Target, rubrerythrin from Bacillota: MFPYHYPTDHRSLFDNFGKFLRDVEKAANDEAQAALFYTQLMDMAEKEFDKEQIKHARDDERKHLCQLRRLYYSLTGRYPAVEEPVPTETTYKAGLRKAFQDELEAAEFYRAMLLATRDMHIRDLLFEIMIDEMEHADRFSFIYPK

Starting binder, a 67-residue minibinder: DDDDEDALEKLRALIKELKQPAKELRKRRRQGGDDDDEDRLYEIAFEKAQDALDFLMRIAAKFFDND

Here is the predicted structure of the unmutated complex.
């Protein structure tokens, strides 16, 4: 008998299962939006080193989107609704500051999500994503123009 | 200033220290390991991640203050 195939038993591992599903869907949408935003910042970057730092973050956001879609599917049998990302109008410097702030907010969001569940496989996944977001914030702060 | 750059380098070291334990925990979980050593590794990695996040939030406040 496999616990994750019993909806009632599975839901008992979450503080609030409905909220957790909404949070995964929000995270997936934020990851898709971030991937587009970082592509825009890459196009603005003049230095190849800076472009590489932004690319690393973007590639991770695409990976995270896939991971979150799989997680949502494992919990519901459906994929989350992910809206088409929209371009962000910004300057390069303002965009890097926003990216730094957004990554820290994302890390806090993933921390709150992992604390809201007792499913250790989900906690491990969200923990890894949280660490990735912190790394991205570090990359953006490093290349931020002084 | 120079204090901010030193803080960022310390932060990079903390983040680097966290990535290997996080990957190891996921790998062992998929292989079905549930012993005390895995729990200890997870607790160490989580504690370091919380410290790093707190540190990054203080740096974020400085970015706001500079602009």
């Amino acid at each position: 008998m496999f616990p994750y195939h019993y909806p009632t038993d599975h839901r008992s591992l979450f503080d609030n299962f409905g909220k957790f599903l909404r949070d995964v869907e929000k995270a997936a949408n934020d990851e898709a939006q971030a991937a587009l935003f970082y592509t825009q910042l890459m196009d603005m970057a003049e230095k190849e080193f800076d472009k590489e730092q932004i690319k690393h973050a973007r590639d991770d956001e695409r990976k995270h989107l896939c991971q979150l879609r799989r997680l949502y599917y494992s919990l519901t049998g459906r994929y989350p609704a992910v809206e088409e990302p929209v371009p962000t109008e910004t300057t390069y410097k303002a965009g890097l500051r926003k990216a730094f702030q957004d990554e820290l907010e994302a890390a806090e969001f993933y921390r709150a999500m992992l604390l809201a569940t007792r499913d250790m496989h989900i906690r491990d996944l969200l923990f890894e994503i949280m660490i990735d977001e912190m790394e991205h914030a570090d990359r953006f702060s490093f290349i931020y123009p002084k | 200033d120079d204090d901010d750059e030193d803080a960022l380098e310390k932060l990079r070291a903390l983040i680097k220290e966290l990535k290997q334990p996080a990957k190891e925990l996921r790998k062992r979980r998929r292989q079905g390991g549930d012993d005390d050593d895995e729990d200890r590794l997870y607790e160490i990695a989580f504690e370091k991640a919380q410290d790093a996040l707190d540190f990054l939030m203080r740096i974020a406040a400085k970015f706001f203050d500079n602009d």

The site lay on the helical C-terminal region of the target, from K93 to K146. Its nonpolar residues included F100, L104, L114, L115, M120, F127, I131, M134 and F142. The binder's first helix faced an acidic stretch running from target D124 to D138, while its second passed the target arginines R123, R111 and R97. Every structure and effect reported here was computed, not measured, each outcome resting on how a structure prediction rated the interface.

Each candidate was built on the working design, the best one up to that point, and compared with it. Substitutions always refer to the binder.

## Candidate 1: positions 12, 25 and 50

With R12->F, L25->Y and Q50->E, the first candidate came out far behind in the prediction. In the starting binder, R12 formed a salt bridge with target D138 and lay against F142, L25 grazed target D124, and Q50 rested on target R111. The candidate could not be placed reliably on the target, so there were no new contacts to examine and no way to apportion the loss. The starting binder remained the working design.

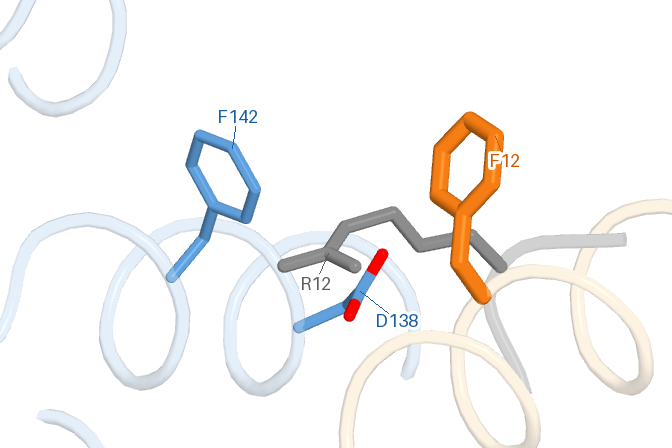
R12->F near target D138 and F142, with the old side chain in gray, the new one in orange and the target's residues in blue. These views use one predicted model apiece and draw its polar contacts as dashes; the text goes by what most predictions agree on, which may be fewer bonds.

## Candidate 2: positions 46 and 64

The pair F46->L and F64->Y was predicted to impair binding and was discarded. On the second helix, F46 had covered target L114, L115 and F127, and F64 had touched target Q101. No dependable complex emerged. A leucine may have covered the first patch less fully than a ring, although the hydroxyl added at position 64 could also have mattered.

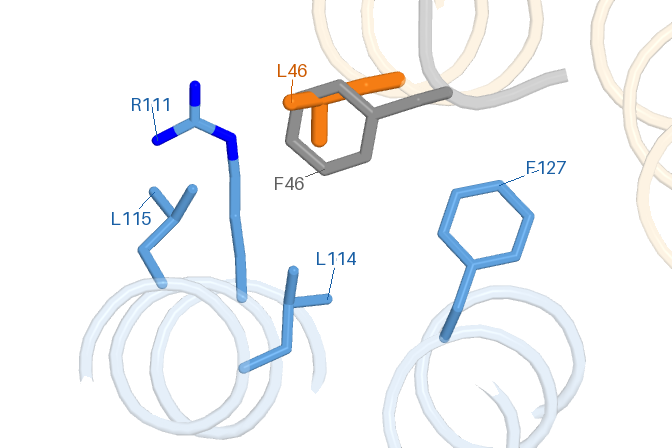
F46->L beside target R111, L114, L115 and F127.

## Candidate 3: positions 16, 29 and 42

K16->Q, R29->L and Y42->F together came out ahead in the prediction, and all were carried forward. Y42 had touched target M120 and hydrogen-bonded to R123. Lacking the hydroxyl, F42 lay against target L114, M120, R123 and F127, and the neighbouring binder residue F46 gained contact with target M130. Q16 brushed target E135, where lysine had made no lasting contact, while L29 gave up the arginine's salt bridge to target D124. Better nonpolar packing around the two rings was a plausible explanation, though no substitution was tested alone.

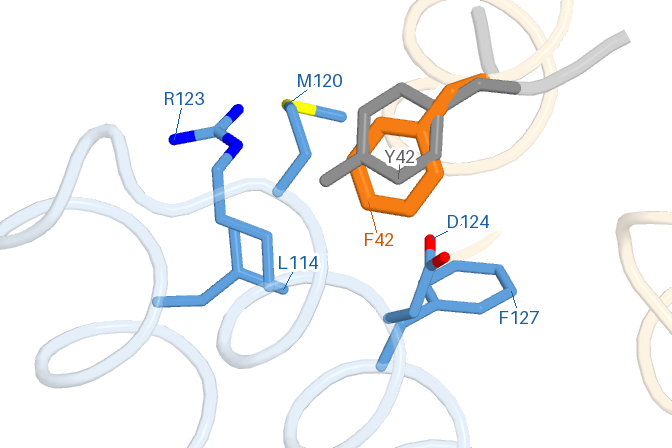
Y42->F among target L114, M120, R123, D124 and F127.

## Candidate 4: position 12

On its own, R12->E was predicted to impair binding severely. The arginine had paired with target D138, and the substitution reversed its charge on a helix facing several acidic residues. Repulsion in place of attraction was the likely cause, but the candidate had no trustworthy pose in which to check this. The working design kept R12.

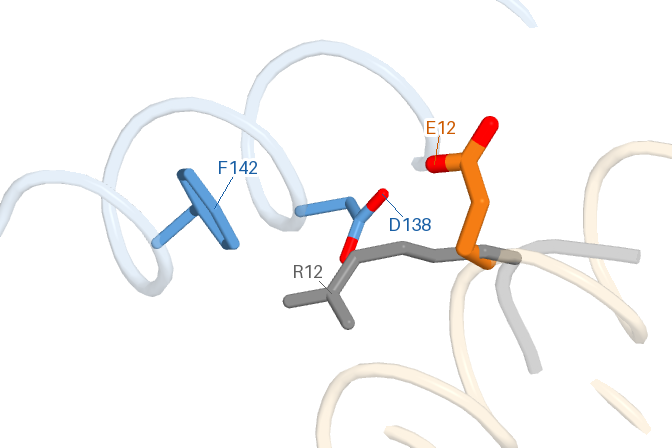
R12->E near target D138 and F142.

## Candidate 5: positions 25, 50 and 63

Combining L25->Y, Q50->E and F63->I left the candidate far behind in the prediction, and it was dropped. In the working design, L25 had no persistent target contact, Q50 hydrogen-bonded to target R111, and F63 lay against target F100 and S141. The new arrangement was too uncertain to interpret. Both L25->Y and Q50->E had also appeared in candidate 1, which cast suspicion on the pair without separating them.

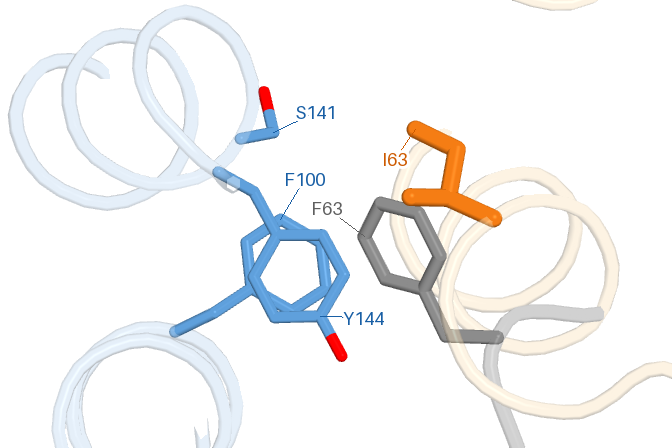
F63->I near target F100, S141 and Y144.

## Candidate 6: positions 5, 12, 45 and 49

Predicted binding improved with E5->K, R12->F, A45->L and A49->G, and this candidate became the working design. F12 exchanged the arginine's salt bridge for packing against target E135 and R139 and a backbone hydrogen bond to D138. Where E5 had lacked a stable partner, K5 lay against target F142 and hydrogen-bonded to its backbone. Binder L8 and E9 also reached that target residue.

On the second helix, L45 pressed against target F127, which alanine had only skimmed, while G49 largely withdrew from it. The gain may have reflected closer seating of the binder's N-terminal end, or the larger side chain at position 45. Position 12 evidently did not need a positive charge in this setting.

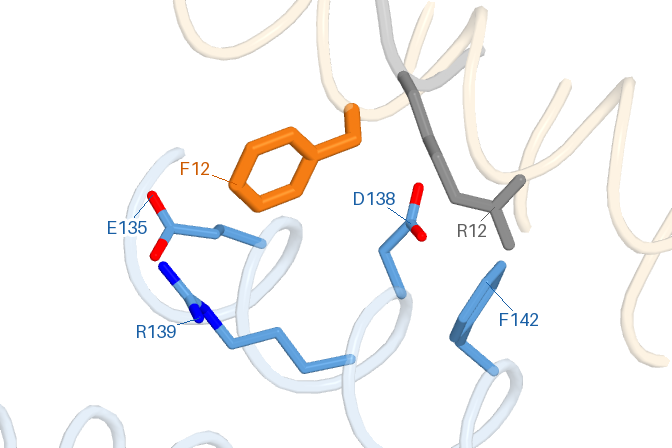
R12->F with target E135, D138, R139 and F142.

## Candidate 7: positions 43 and 46

A candidate carrying E43->N and F46->L fell behind in the prediction and was not kept. E43 had formed a salt bridge with target R123, which the neutral asparagine did not replace. F46 had spanned target R111, L114, L115, F127 and M130, whereas L46 reached only L114 and F127. Either loss could have contributed, and the reduced coverage agreed with the reading of candidate 2.

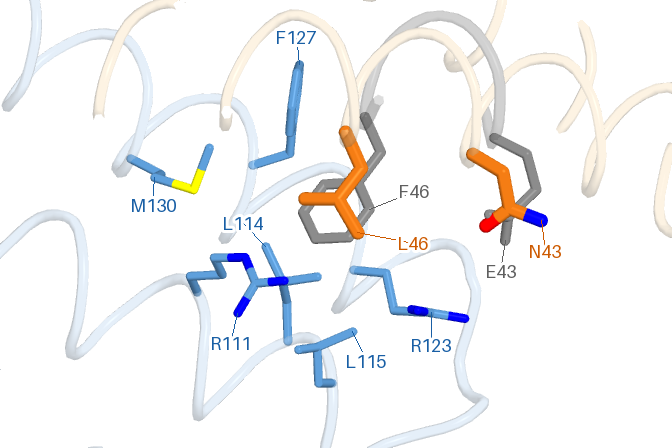
F46->L and E43->N with target R111, L114, L115, R123, F127 and M130.

## Candidate 8: positions 15 and 42

I15->Y with F42->L was predicted to impair binding greatly, so the working design stood. I15 had sat against target M134 and E135, and F42 against target L114, M120, R123 and F127. Tyrosine may have been too bulky for the first site, or leucine too small for the second. Without a credible model of the complex, neither idea could be confirmed.

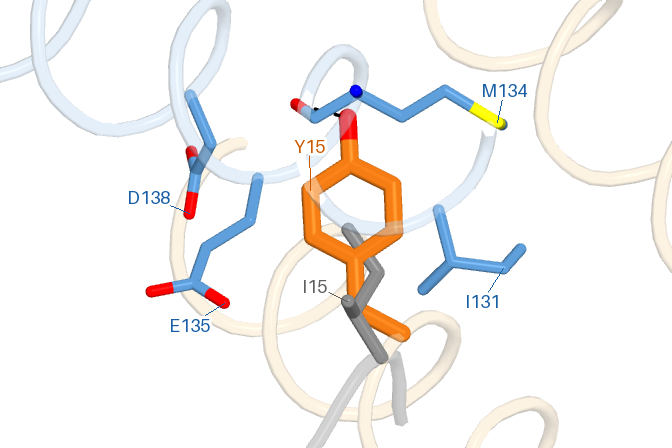
I15->Y near target I131, M134, E135 and D138.

## Candidate 9: positions 25, 46 and 56

The set L25->S, F46->L and L56->E came out behind in the prediction and was set aside. S25 gained a hydrogen bond to target D124, but binder R26 lost its salt bridge to that residue. L46 again reached only target L114 and F127. E56 kept the leucine's contacts with target L104 and M134 and hydrogen-bonded to the backbone of D138, yet brought a negative charge close to that aspartate. The new hydrogen bonds apparently did not offset the lost packing and less favourable charge pairing.

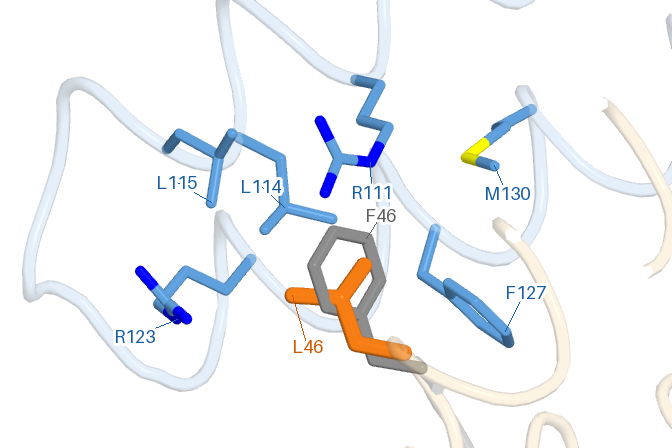
F46->L with target R111, L114, L115, R123, F127 and M130.

## Candidate 10: position 63

F63->I alone was predicted to improve binding and entered the working design. The phenylalanine had lain against target S141, Y144 and K146, all of which isoleucine touched only lightly. These contacts did not explain the gain, although a smaller side chain may have fitted more easily beside the target's terminal loop. The result made this substitution a less likely cause of the loss in candidate 5.

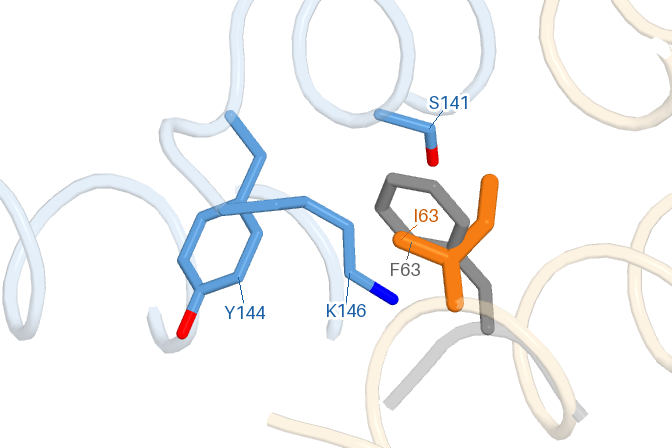
F63->I beside target S141, Y144 and K146.

## Candidate 11: positions 8, 12, 43 and 64

L8->F, F12->L, E43->I and F64->Q put the next candidate far behind in the prediction, and none was retained. L8 and F12 had together covered target E135, D138, R139, S141 and F142. E43 had paired with target R123, and F64 had rested on target R97, F100, S141 and Y144. The substitutions thus altered both ends of the interface and removed a charge from its middle. No reliable pose remained to show which mattered most.

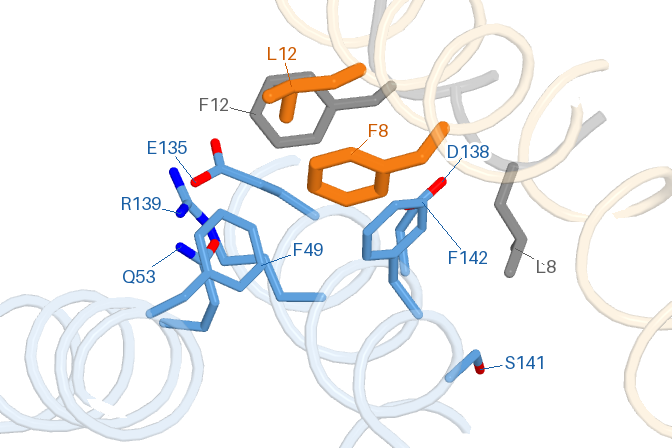
L8->F and F12->L near target E135, D138, R139, S141 and F142, with the candidate laid onto the earlier design's pose.

## Candidate 12: positions 39, 50 and 52

The prediction placed D39->N, Q50->E and A52->I ahead, and the working design took on all three. E50 turned the glutamine's hydrogen bond with target R111 into a salt bridge. I52 made nonpolar contact with target M134, and N39 settled against target M120, where the previous residues had made only glancing contact. Each change was chemically reasonable, so the credit belonged to the group. With Q50->E now accommodated, L25->Y became the stronger suspect in candidates 1 and 5.

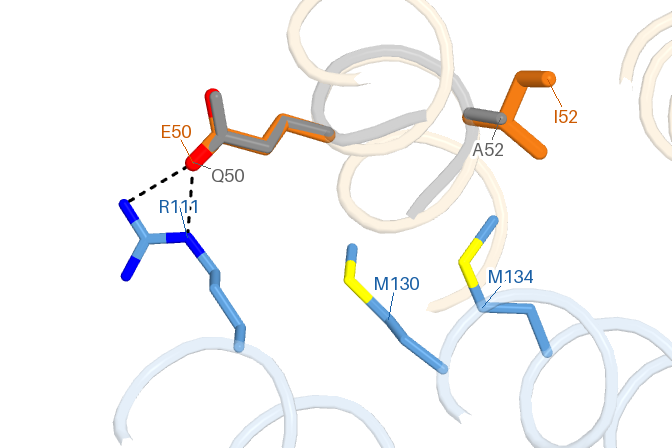
Q50->E and A52->I with target R111, M130 and M134.

## Candidate 13: positions 11, 29 and 50

A large drop in predicted binding followed L11->V, L29->F and E50->P, and the candidate was rejected. P50 lost the salt bridge to target R111, and the flanking binder rings lost packing as well: F42 with target L114, and F46 with target R111 and M130. Proline lacks a backbone amide hydrogen and may have distorted the second helix. F29 also merely brushed target H121, whereas leucine had lain on M120 and D124. V11, like L11, scarcely reached target D138.

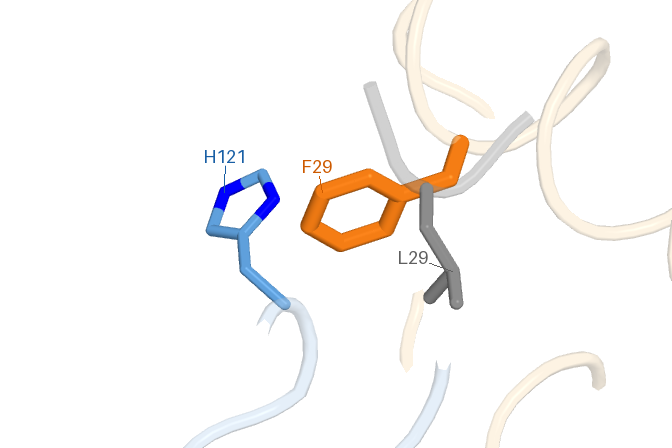
L29->F near target H121, with the old binder laid onto the new pose.

## Candidate 14: position 16

The single substitution Q16->R came out behind in the prediction. Glutamine had hydrogen-bonded to target E135. Arginine formed a salt bridge with the same residue but placed its positive charge near target R139, and that repulsion probably outweighed the gain. This was consistent with the replacement of lysine by glutamine in candidate 3. The working design kept Q16.

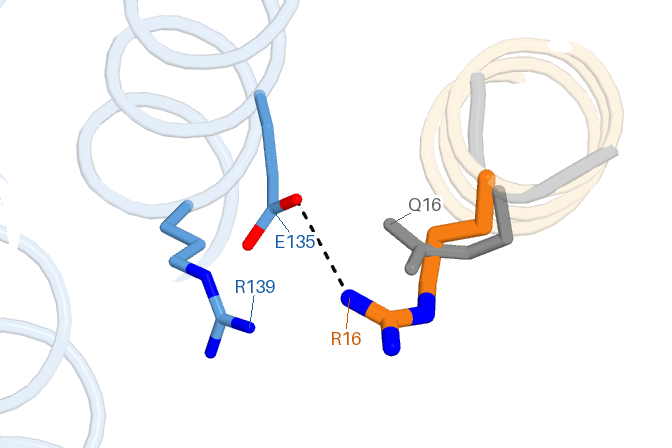
Q16->R beside target E135 and R139.

## Candidate 15: positions 11 and 64

Together, L11->I and F64->L were predicted to improve binding, and both were adopted. I11 remained at the margin of target D138. L64 kept the ring's packing against target R97 and F100 and reached Q101, while losing contact with Y144 and a backbone hydrogen bond to R97. Binder I63 now lay against target Y144, and binder M57 against target E108. A better fit at the end of the second helix may have outweighed the loss of contacts between binder K19 and target D132, and between binder A22 and target F127.

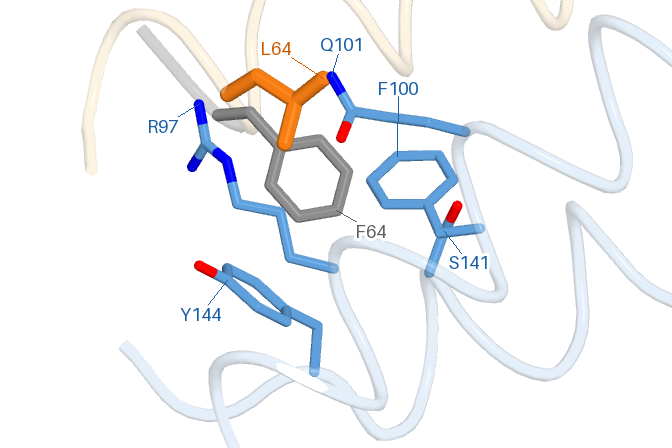
F64->L among target R97, F100, Q101, S141 and Y144.

## Candidate 16: positions 19, 49, 53 and 64

With K19->M, G49->M, L53->V and L64->Q, the candidate finished far behind in the prediction and was discarded. K19 had formed a salt bridge with target E135, and L53 had packed against target A107 and M134. G49 had lain close to target F127, M130 and M134, where methionine may have lacked room. Glutamine at position 64, as in candidate 11, replaced a nonpolar contact with target F100. No convincing complex was obtained, leaving the cause unresolved.

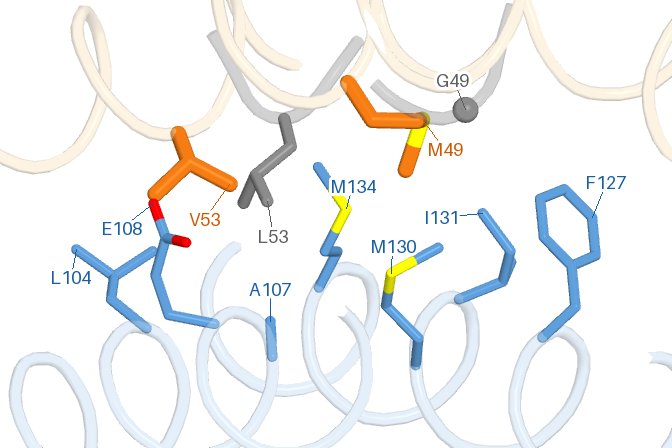
L53->V and G49->M near target L104, A107, E108, F127, M130, I131 and M134.

## The final design

The best design overall was candidate 15, which accumulated the substitutions of candidates 3, 6, 10, 12 and 15. It came out far ahead of the starting binder in the prediction, with a confidently modelled interface.

Final binder: DDDDKDALEKIFALIQELKQPAKELRKRLRQGGDDDDENRLFEILFEKGEDILDFLMRIAAKILDND

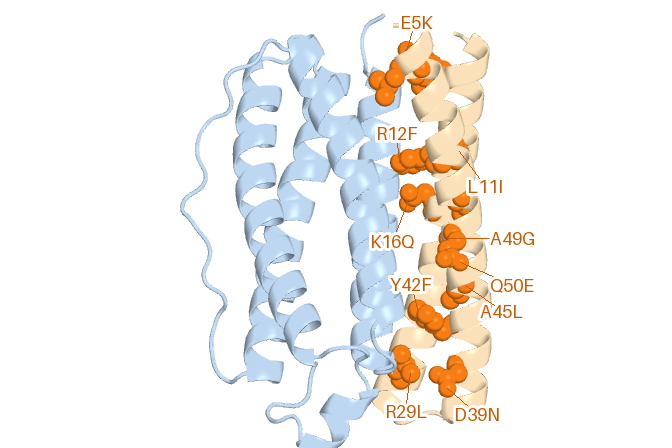
The whole final complex, with the target in pale blue, the binder in pale orange and the side chains that differ from the start as orange spheres.

The predictions favoured a nonpolar core built around target L114, F127 and M134. Phenylalanines at binder positions 42 and 46 covered the L114 and F127 patch, supported by L45, while aliphatic side chains at 15, 52, 53 and 56 surrounded M134. Position 49 between these groups stayed small. At one end of the interface, binder K5, L8 and F12 covered the target region from E135 to F142. At the other, isoleucine at 63 and leucine at 64 suited target Y144 and F100.

Around this core, the favoured design matched the local charge. Binder K19 and R26 met target E135, D124 and E128, and binder E43, E50 and D67 met target R123, R111, R97 and K93. Neutral glutamine was preferred at position 16, beside the opposite charges of target E135 and R139.

The clearest choices to avoid, each tested alone, were glutamate at position 12 and arginine at 16. Leucine at 46, tyrosine at 25 and glutamine at 64 were repeatedly associated with weaker predicted binding, though always alongside other substitutions. A single such combination also argued against each of glutamate at 56 and proline at 50.